Designing an antibody against a glutaredoxin family protein

The surface this antibody covers, on a glutaredoxin family protein from a Thermoleophilia bacterium, is a short loop and strand flanked by helices. It is rich in arginines, with glutamates and exposed leucines among them.

Target sequence: MPESPLLTVYTAHNCSLCDDVREVLEPLAPELSLRVEWVHIDGDPELEARWREQIPVGVLEGRRVFKYRVNEHQLRLRIARLRGNP

Starting antibody Fv: VH: EVQLVESGGGLVQPGKSLKLSCEASGFTFKIFAMHWVRQAPGRGLESVAYIGNNGGRTKYADAVKGRFTVSRDNAKNLLFLQMNILKSEDTAMYYCARSDLDGDYWGQGTMVTVSS VL: DIQMTQSPSSLPASLGDRVTINCQASQDVLKDLNWYQQKPGKAPKLLIYYASNLADGVPSRFSGSGSGRDSSFTISSLESEDIGSYYCQQFIDLLYTFGPGTKLEIK

Here is the predicted structure of the unmutated complex.
Amino acid sequence: MPESPLLTVYTAHNCSLCDDVREVLEPLAPELSLRVEWVHIDGDPELEARWREQIPVGVLEGRRVFKYRVNEHQLRLRIARLRGNP
Amino acid sequence: EVQLVESGGGLVQPGKSLKLSCEASGFTFKIFAMHWVRQAPGRGLESVAYIGNNGGRTKYADAVKGRFTVSRDNAKNLLFLQMNILKSEDTAMYYCARSDLDGDYWGQGTMVTVSS
Amino acid sequence: DIQMTQSPSSLPASLGDRVTINCQASQDVLKDLNWYQQKPGKAPKLLIYYASNLADGVPSRFSGSGSGRDSSFTISSLESEDIGSYYCQQFIDLLYTFGPGTKLEIK
């Protein structure tokens, strides 16, 4: 059975926008029972090539749902739909 | 070069099973969710199944729930669709697809014909 | 599930016409909506993503707009190569839903 939704956030060192996203997600994730995986791209050539120009980028269950900033209202809607809630 | 290549289609009798494969190359397969989409001859596009990047979450169209199973092998860059208890209405071209906000990629499809 | 509808289902038009295809979703899809073109015997081709962004290599005569439940797709000046079927598709849910399609014909 699938568990709680997984949001993967690709991030890097010395990234103030990444810190802003973290501030939004830290209190929100437990409220929504959302698993958040933080992935540093630094030093990984494939991840660097894919994501460097888009970080912080959020990928929800394999689909990119934000880059640079996360909107709390939109994220709540996306999580509700993922769970089948109206 | 991104490529998605479907295989395993063919002519099959109602009630039988068939397993489709989709081989991915040219991108990091394991970080993308994957889809199966079908199109009956002369008809529109219909989603069949979704599978998350790590295989943990799946979704199915109502018409195939309980009969079809999507799976993936990230080590081999393979996506699968196990189709059981096939019906004539399952006759369609089956595509695998990778969705991305910067552009979608679709395979060329594999034809499944369910006929007695 | 989110139901998608399109209007019109068939659209005969003349070369040079401005044509518009509408798409409605049964629920709010934000801007998570794509438009595809499909020519006979071919796989679908992405034209517009995120409601309004032009996919790479797609001519600028194609455009999309809208959000929420209502979106539209426009060809500013119809060309003969634009014959085919056009589909809207939501991707706010994990499982895609496509509109029923609009068949564009040159008369």
């Amino acid at each position: 059975m699938p568990e709680s939704p997984l949001l993967t956030v690709y991030t890097a060192h010395n990234c103030s926008l990444c810190d802003d996203v973290r501030e939004v997600l830290e209190p929100l994730a437990p409220e929504l029972s959302l698993r958040v995986e933080w992935v540093h791209i630094d030093g990984d050539p494939e991840l660097e090539a894919r994501w460097r120009e888009q970080i912080p980028v959020g990928v929800l269950e394999g689909r990119r749902v934000f880059k640079y900033r996360v909107n709390e209202h939109q994220l709540r809607l996306r999580i509700a739909r993922l769970r089948g809630n109206p | 070069e991104v490529q998605l290549v479907e295989s395993g289609g063919g002519l099959v009798q109602p009630g039988k099973s068939l397993k489709l494969s989709c081989e991915a190359s040219g991108f990091t397969f394991k970080i993308f969710a994957m889809h199966w989409v079908r199109q009956a001859p002369g008809r529109g596009l219909e989603s069949v199944a979704y599978i998350g990047n790590n295989g943990g979450r799946t979704k199915y169209a109502d018409a195939v729930k309980g009969r079809f199973t999507v799976s993936r092998d990230n080590a081999k860059n393979l996506l699968f669709l196990q189709m059981n208890i096939l019906k004539s209405e399952d006759t369609a071209m089956y595509y695998c697809a990778r969705s991305d906000l910067d552009g979608d990629y679709w395979g060329q499809g594999t034809m499944v014909t369910v006929s007695s | 599930d989110i139901q998608m509808t399109q209007s019109p289902s068939s659209l005969p038009a003349s070369l040079g016409d401005r044509v518009t295809i509408n798409c409605q979703a049964s629920q709010d899809v934000l801007k998570d909506l794509n438009w595809y073109q499909q020519k006979p015997g071919k796989a679908p081709k992405l034209l517009i993503y995120y409601a309004s962004n032009l996919a790479d290599g797609v001519p600028s005569r194609f455009s999309g707009s809208g959000s929420g439940r209502d979106s539209s797709f426009t060809i500013s000046s119809l060309e003969s190569e634009d014959i085919g079927s056009y589909y809207c598709q939501q991707f706010i849910d994990l499982l895609y839903t496509f509109g029923p399609g609009t068949k564009l014909e040159i008369k």

Residues are numbered sequentially along each chain. Antibody residues are marked heavy or light, and all others belong to the target. Every structure and binding change described here is a computational prediction, not an experimental observation. Each candidate is made from the template, the best design so far, and compared with it.

Heavy N53 rests against G62, heavy S99 grazes R63, and the backbone of light D93 hydrogen-bonds to R63. Is heavy N53L/heavy S99A/light D93N expected to keep, gain or lose binding?

Prediction: Likely to lose binding. No reliable bound structure emerges, and the loss cannot be assigned to any one mutation.

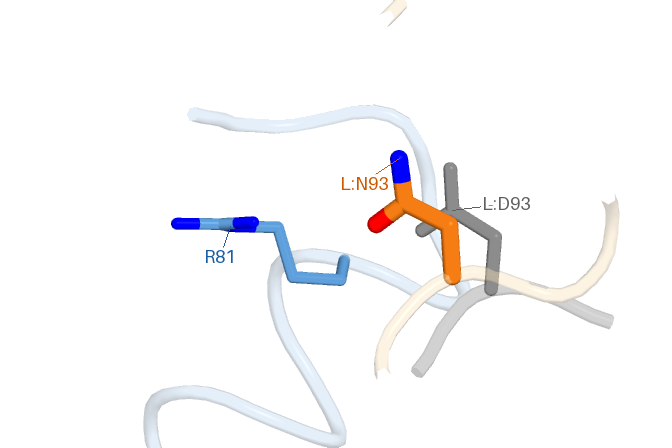
Light D93N beside target R81, with the old side chain gray, the new one orange and the target's residues blue. Each close-up shows one of several predicted models, with close polar atoms joined by dashes; a bond that most other predictions lack is treated as absent in the text.

Heavy L101, in CDR-H3, lies against R64. What does heavy L101D do to affinity?

Prediction: Lowers it. The new contacts are uncertain, but leucine may supply nonpolar packing along the arginine that an opposite charge cannot replace.

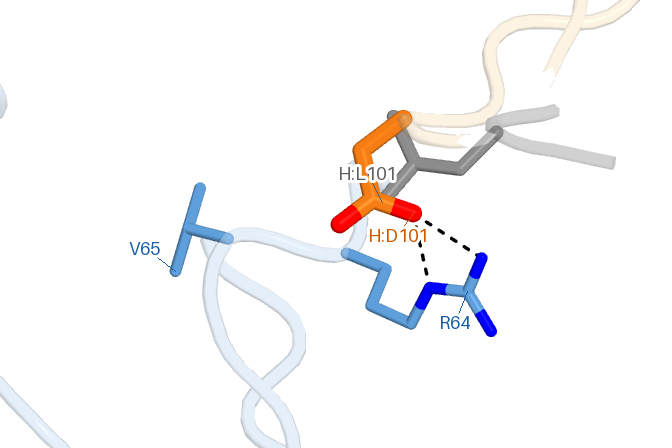
Heavy L101D with target R64 and V65.

Heavy T28 hydrogen-bonds to E46, heavy A33 meets G62 through packing and a backbone hydrogen bond, and heavy D102 forms salt bridges with R50 and R64. Does heavy T28K/A33N/D102E make the antibody stick better?

Prediction: No, binding stays roughly where it was. The lysine pairs with E46, the asparagine bonds to the E61 backbone, and light Y50 gains a bond to R78. However, the glutamate only brushes R64, and heavy I31, Y50 and N53 lose contacts. Gains and losses seem to cancel, and the template stays.

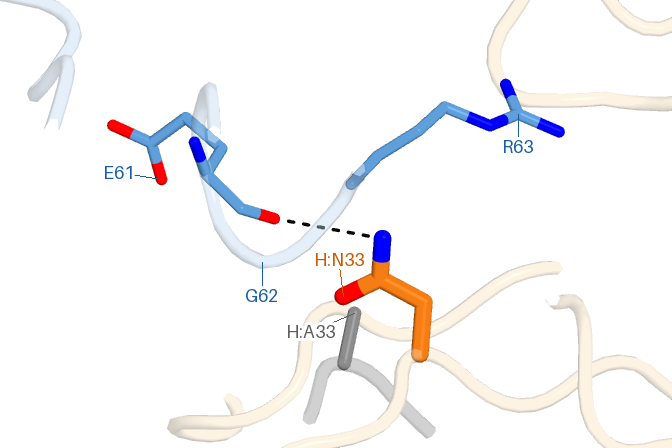
Heavy A33N with target E61, G62 and R63.

Heavy N53, in CDR-H2, sits against the target's loop at G62. What is the expected affinity change for heavy N53D?

Prediction: A decrease. The complex is too uncertain to read. The shape hardly changes, so the new charge may be unwelcome near E61 as this template sits.

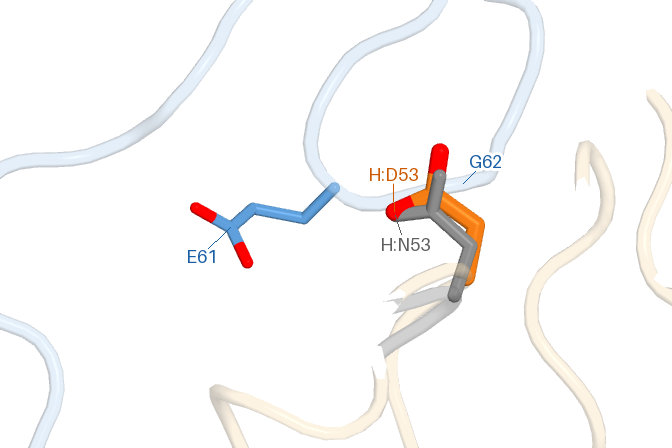
Heavy N53D with target E61 and G62.

Heavy R57 touches P2 and L82, bonds to the E3 backbone and pairs with E61. Should heavy R57F keep, gain or lose binding?

Prediction: Likely to keep it. Phenylalanine retains only the L82 contact, while light F91 gains packing against R63. The arginine's polar contacts may be worth little overall, but nothing improves, so it stays.

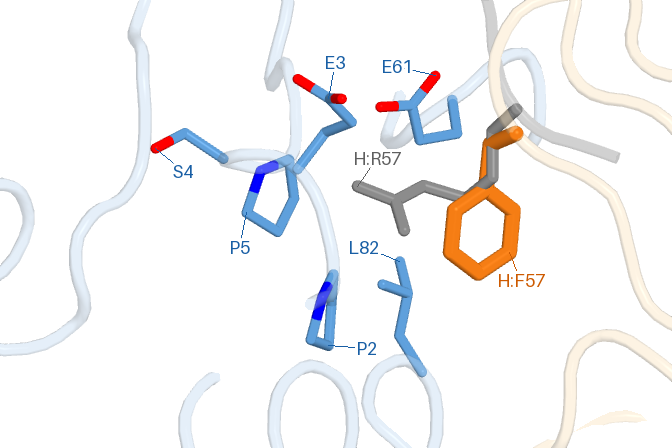
Heavy R57F with target P2, E3, E61 and L82.

Light Y96, in CDR-L3, only just reaches R63. How does light Y96I affect affinity?

Prediction: Leaves it about unchanged. Isoleucine makes the same marginal contact, which suggests a peripheral position. The mutation is not carried forward.

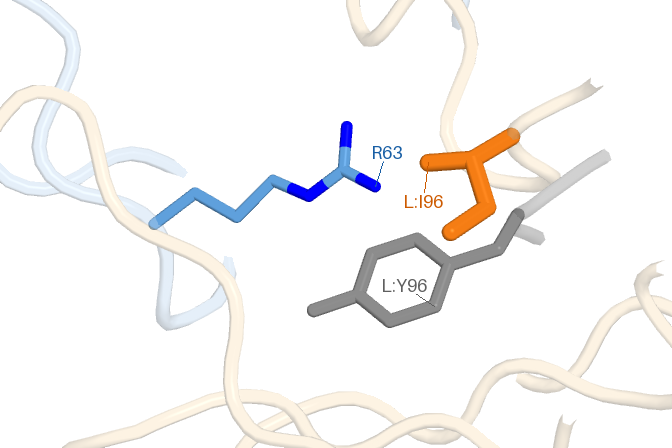
Light Y96I with target R63.

Heavy A33 lies close enough to G62 for their backbones to hydrogen-bond. Does heavy A33I tighten binding?

Prediction: No, it makes binding worse. There is no dependable structure to inspect, but isoleucine may be too bulky for so close an approach.

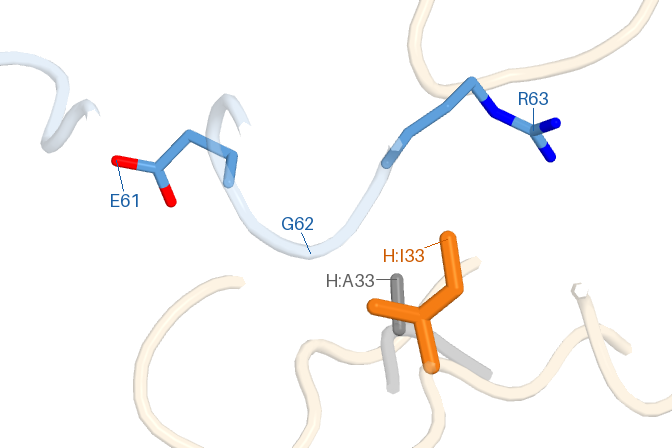
Heavy A33I with target E61, G62 and R63.

Heavy F32 leans on R50, light L30 covers Q74 and L77, and light D32 pairs with R78. What affinity change should follow heavy F32T/light L30N/light D32W?

Prediction: A decrease. The antibody finds no convincing placement. Giving up hydrophobic side chains and a salt bridge together is a plausible cause, though their shares are unknown.

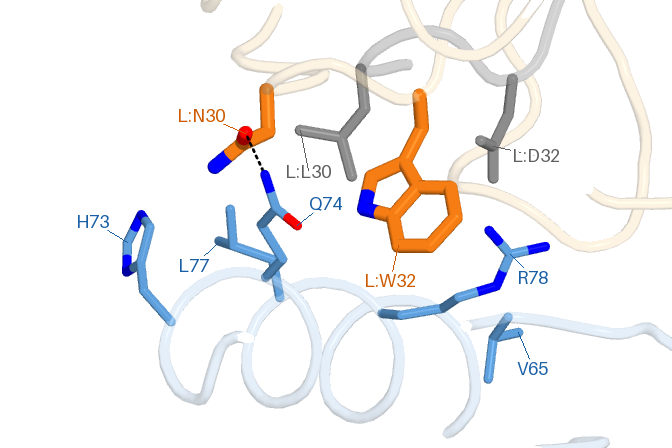
Light L30N/D32W with target Q74, L77 and R78.

Heavy A33 sits on G62, heavy N54 has no lasting target contact, and heavy S99 skims R63. Is heavy A33T/N54L/S99E likely to keep, gain or lose binding?

Prediction: Likely to lose binding. With the bound arrangement unresolved, contacts cannot explain the loss.

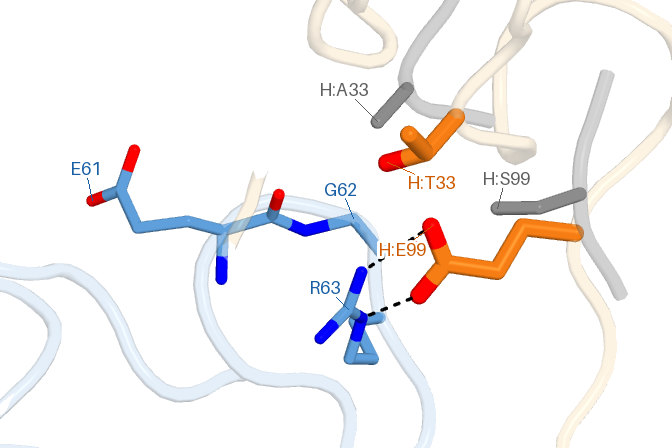
Heavy A33T/S99E with target E61, G62 and R63.

Heavy N53 touches G62, the backbone of light F91 bonds to R63, and light L95 makes no consistent contact. What does heavy N53H/light F91Q/light L95Q do to affinity?

Prediction: Lowers it. No trustworthy complex results. The hydrophobic light residues might support the shape of CDR-L3, but the histidine could equally be responsible.

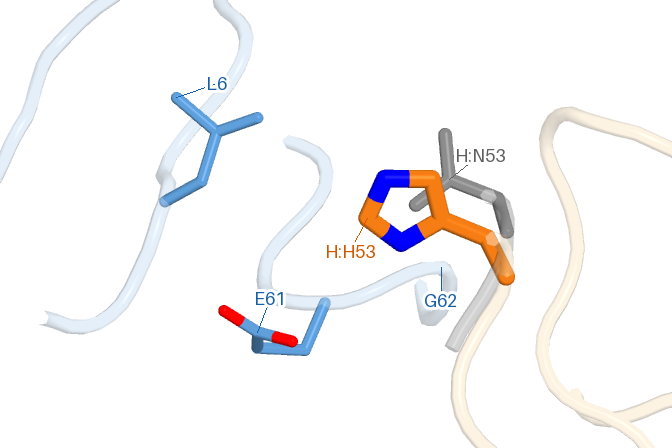
Heavy N53H with target L6, E61 and G62.

Heavy F32 and L101 rest against R50 and R64 respectively, and heavy D102 pairs with both arginines. Does heavy F32V/L101F/D102Y improve the antibody's hold?

Prediction: No, it weakens binding. The new side chains cannot be placed reliably. Removing an acid while reshaping the packing around these arginines may be the cost.

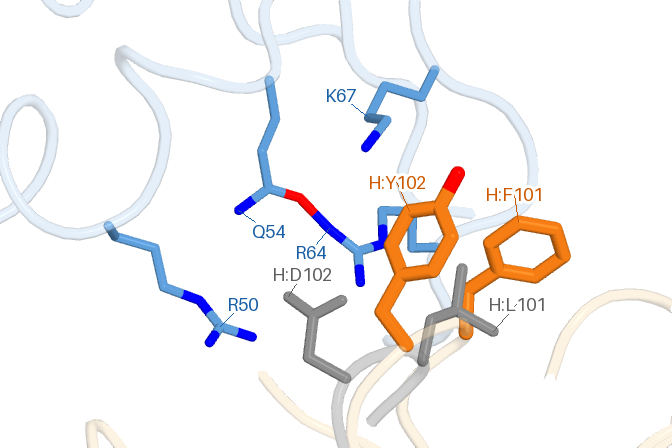
Heavy L101F/D102Y with target R50, Q54, R64 and K67.

Light D32 pairs with R78, light F91 bonds through its backbone to R63, and light L95 has no stable partner on the target. What affinity change is expected for light D32E/F91Y/L95D?

Prediction: A large decrease. No clear structure is available to explain it. Evidently, adding negative charge does not guarantee a better predicted fit to this basic surface.

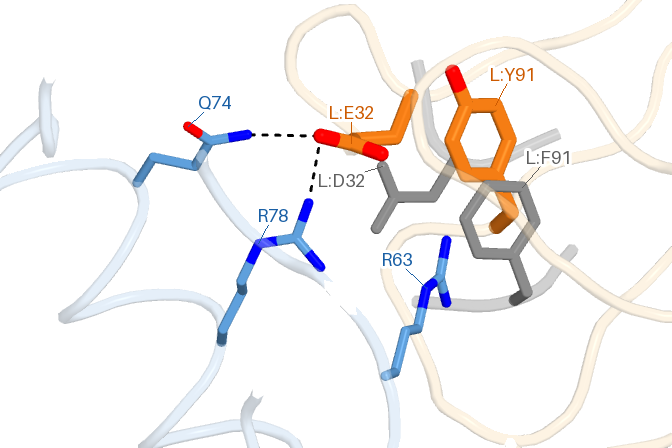
Light D32E/F91Y with target R63, Q74 and R78.

Heavy I31 touches W51, heavy A33 holds G62, and light I92 lies across L77 and R81. Will heavy I31F/heavy A33V/light I92L keep, gain or lose binding?

Prediction: Likely to keep it. Phenylalanine contacts E46, L47 and R50, and leucine adds R78. Valine touches G62 and R63 but lacks the backbone bond, and heavy K30 replaces heavy T28 as the partner of E46. Broader packing may just offset the lost bonds. The starting design remains the template.

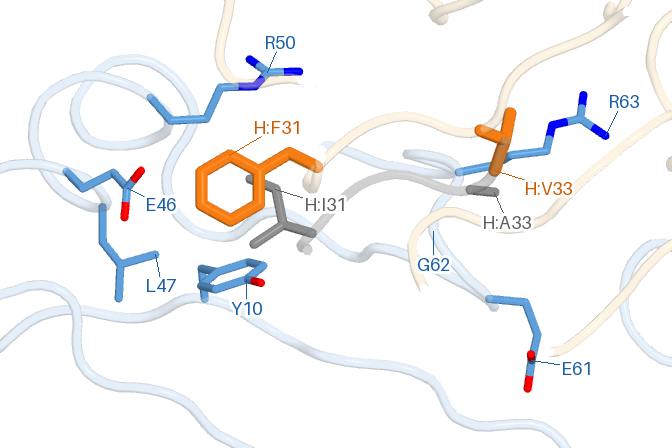
Heavy I31F/A33V with target E46, L47, R50, G62 and R63.

Heavy I31 rests on W51, heavy N53 on G62, and light L94 on L82. What does heavy I31D/heavy N53D/light L94P do to affinity?

Prediction: Raises it greatly, and this candidate becomes the template. Heavy D31 forms a salt bridge with R50, which heavy D100 releases. Heavy D53 nestles against E61 and G62, bonding to the backbone of each, and light P94 covers both R81 and L82. Nearby, heavy Y50 shifts from E61 to L82, heavy K59 bonds to the L82 backbone, and light D93 moves from R63 to R81.

An acid suits R50, and proline may stiffen CDR-L3 against the helix. Since heavy N53D alone is unfavorable, its effect may depend on its companions, or they may outweigh it. No single mutation can take the credit.

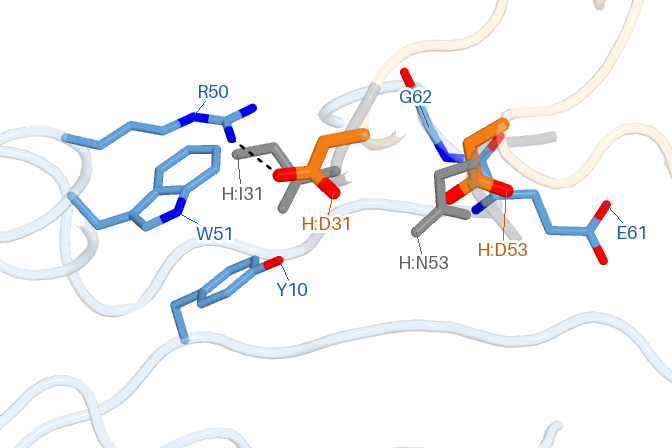
Heavy I31D/N53D with target R50, W51, E61 and G62.

Heavy G52 makes only glancing contact with E61. Does heavy G52K make the antibody bind more tightly?

Prediction: No, it makes binding worse. Lysine forms salt bridges with E3 and E61, heavy H35 bonds to R63, and heavy K59 reaches G84 and P86, but heavy Y50 leaves L82. That lost packing, or the cost of accommodating a long charged side chain, may outweigh the additions.

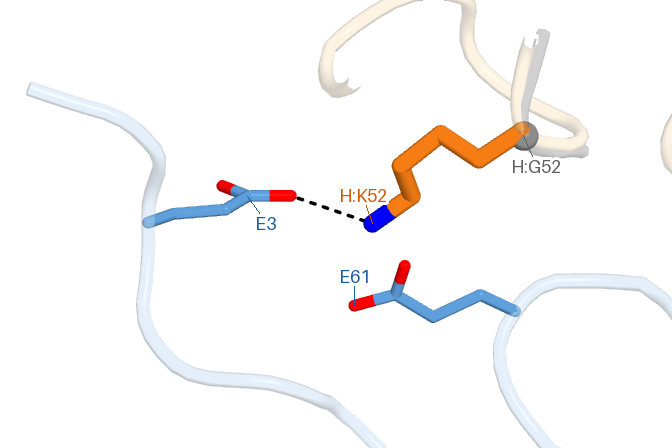
Heavy G52K with target E3 and E61.

Heavy D31 pairs with R50, heavy F32 presses on the same arginine, and heavy S99 brushes G62 and R63. What is the expected affinity change for heavy D31A/F32W/S99D?

Prediction: A decrease. Alanine scarcely reaches R50, tryptophan lies against W51 instead, and the new aspartate pairs with R63. The added salt bridge apparently fails to repay the loosened hold on R50.

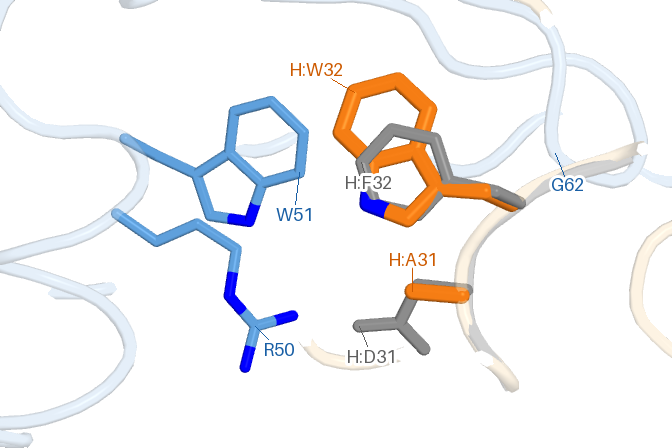
Heavy D31A/F32W with target R50, W51 and G62.

In this template, light D93 lies against R81 and forms a salt bridge with it. Is light D93Y expected to keep, gain or lose binding?

Prediction: Likely to lose a great deal. Tyrosine still touches R81 but cannot pair with its charge. Light P94 loses R81, and heavy Y50 and K59 lose L82. New contacts from heavy L101 to V65 and light D28 to R81 do not compensate, suggesting that the salt bridge helps seat both chains on this helix.

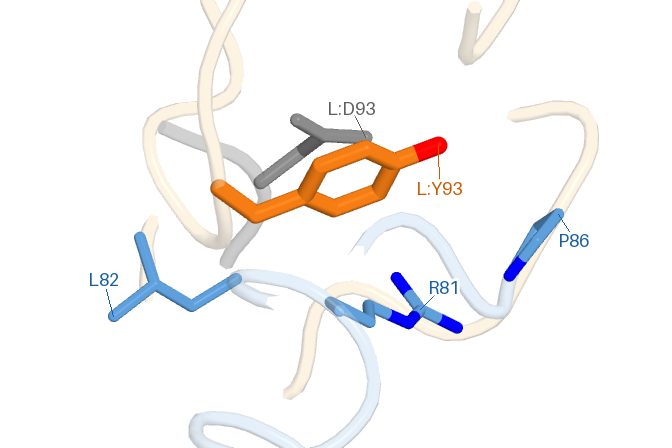
Light D93Y with target R81, L82 and P86.

Heavy G52, with no side chain, hardly meets E61. What does heavy G52S do to affinity?

Prediction: Raises it, and the mutation joins the template. Serine also only grazes E61, so contacts do not explain the gain. A small side chain may steady CDR-H2 without demanding the room that lysine needs.

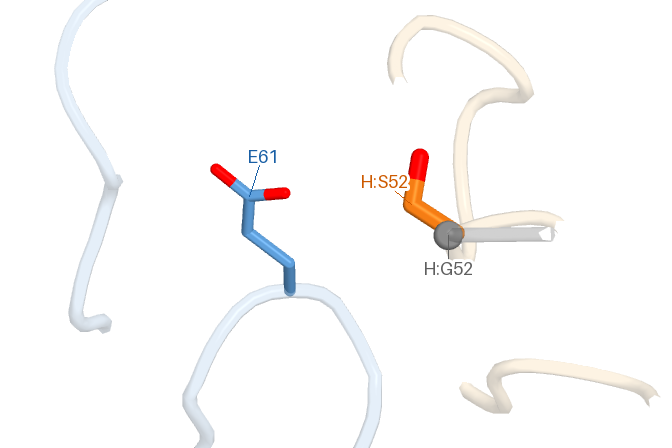
Heavy G52S with target E61.

The best design combines heavy I31D/G52S/N53D with light L94P. It is predicted to bind far better than the start, and its interface is modelled with confidence.

Final sequence: VH: EVQLVESGGGLVQPGKSLKLSCEASGFTFKDFAMHWVRQAPGRGLESVAYISDNGGRTKYADAVKGRFTVSRDNAKNLLFLQMNILKSEDTAMYYCARSDLDGDYWGQGTMVTVSS VL: DIQMTQSPSSLPASLGDRVTINCQASQDVLKDLNWYQQKPGKAPKLLIYYASNLADGVPSRFSGSGSGRDSSFTISSLESEDIGSYYCQQFIDPLYTFGPGTKLEIK

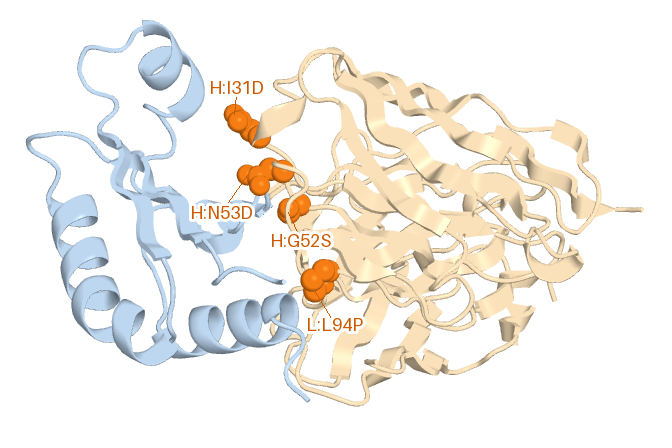
The whole final complex, with the target pale blue, the antibody pale orange and the side chains that differ from the start as orange spheres.

The predictions favor short acidic side chains placed against the target's arginines: heavy D31 at R50, heavy D100 at R64, light D32 at R63 and R78, and light D93 at R81, the pairing best supported by a single mutation. They also favor nonpolar packing alongside those charges, with heavy L101 on R64, and light L30, I92 and P94 joining heavy Y50 along the helix from Q74 to L82. At the E61 and G62 loop, they favor a close backbone approach, with small residues at heavy 33 and 52, and aspartate at heavy 53 when heavy D31 and light P94 accompany it.

They disfavor isoleucine at heavy 33, lysine at heavy 52, an aromatic in place of light D93, aspartate in place of heavy L101, and combinations that loosen the hold on R50. On this surface, an added charge pair appears useful only when the packing around it survives.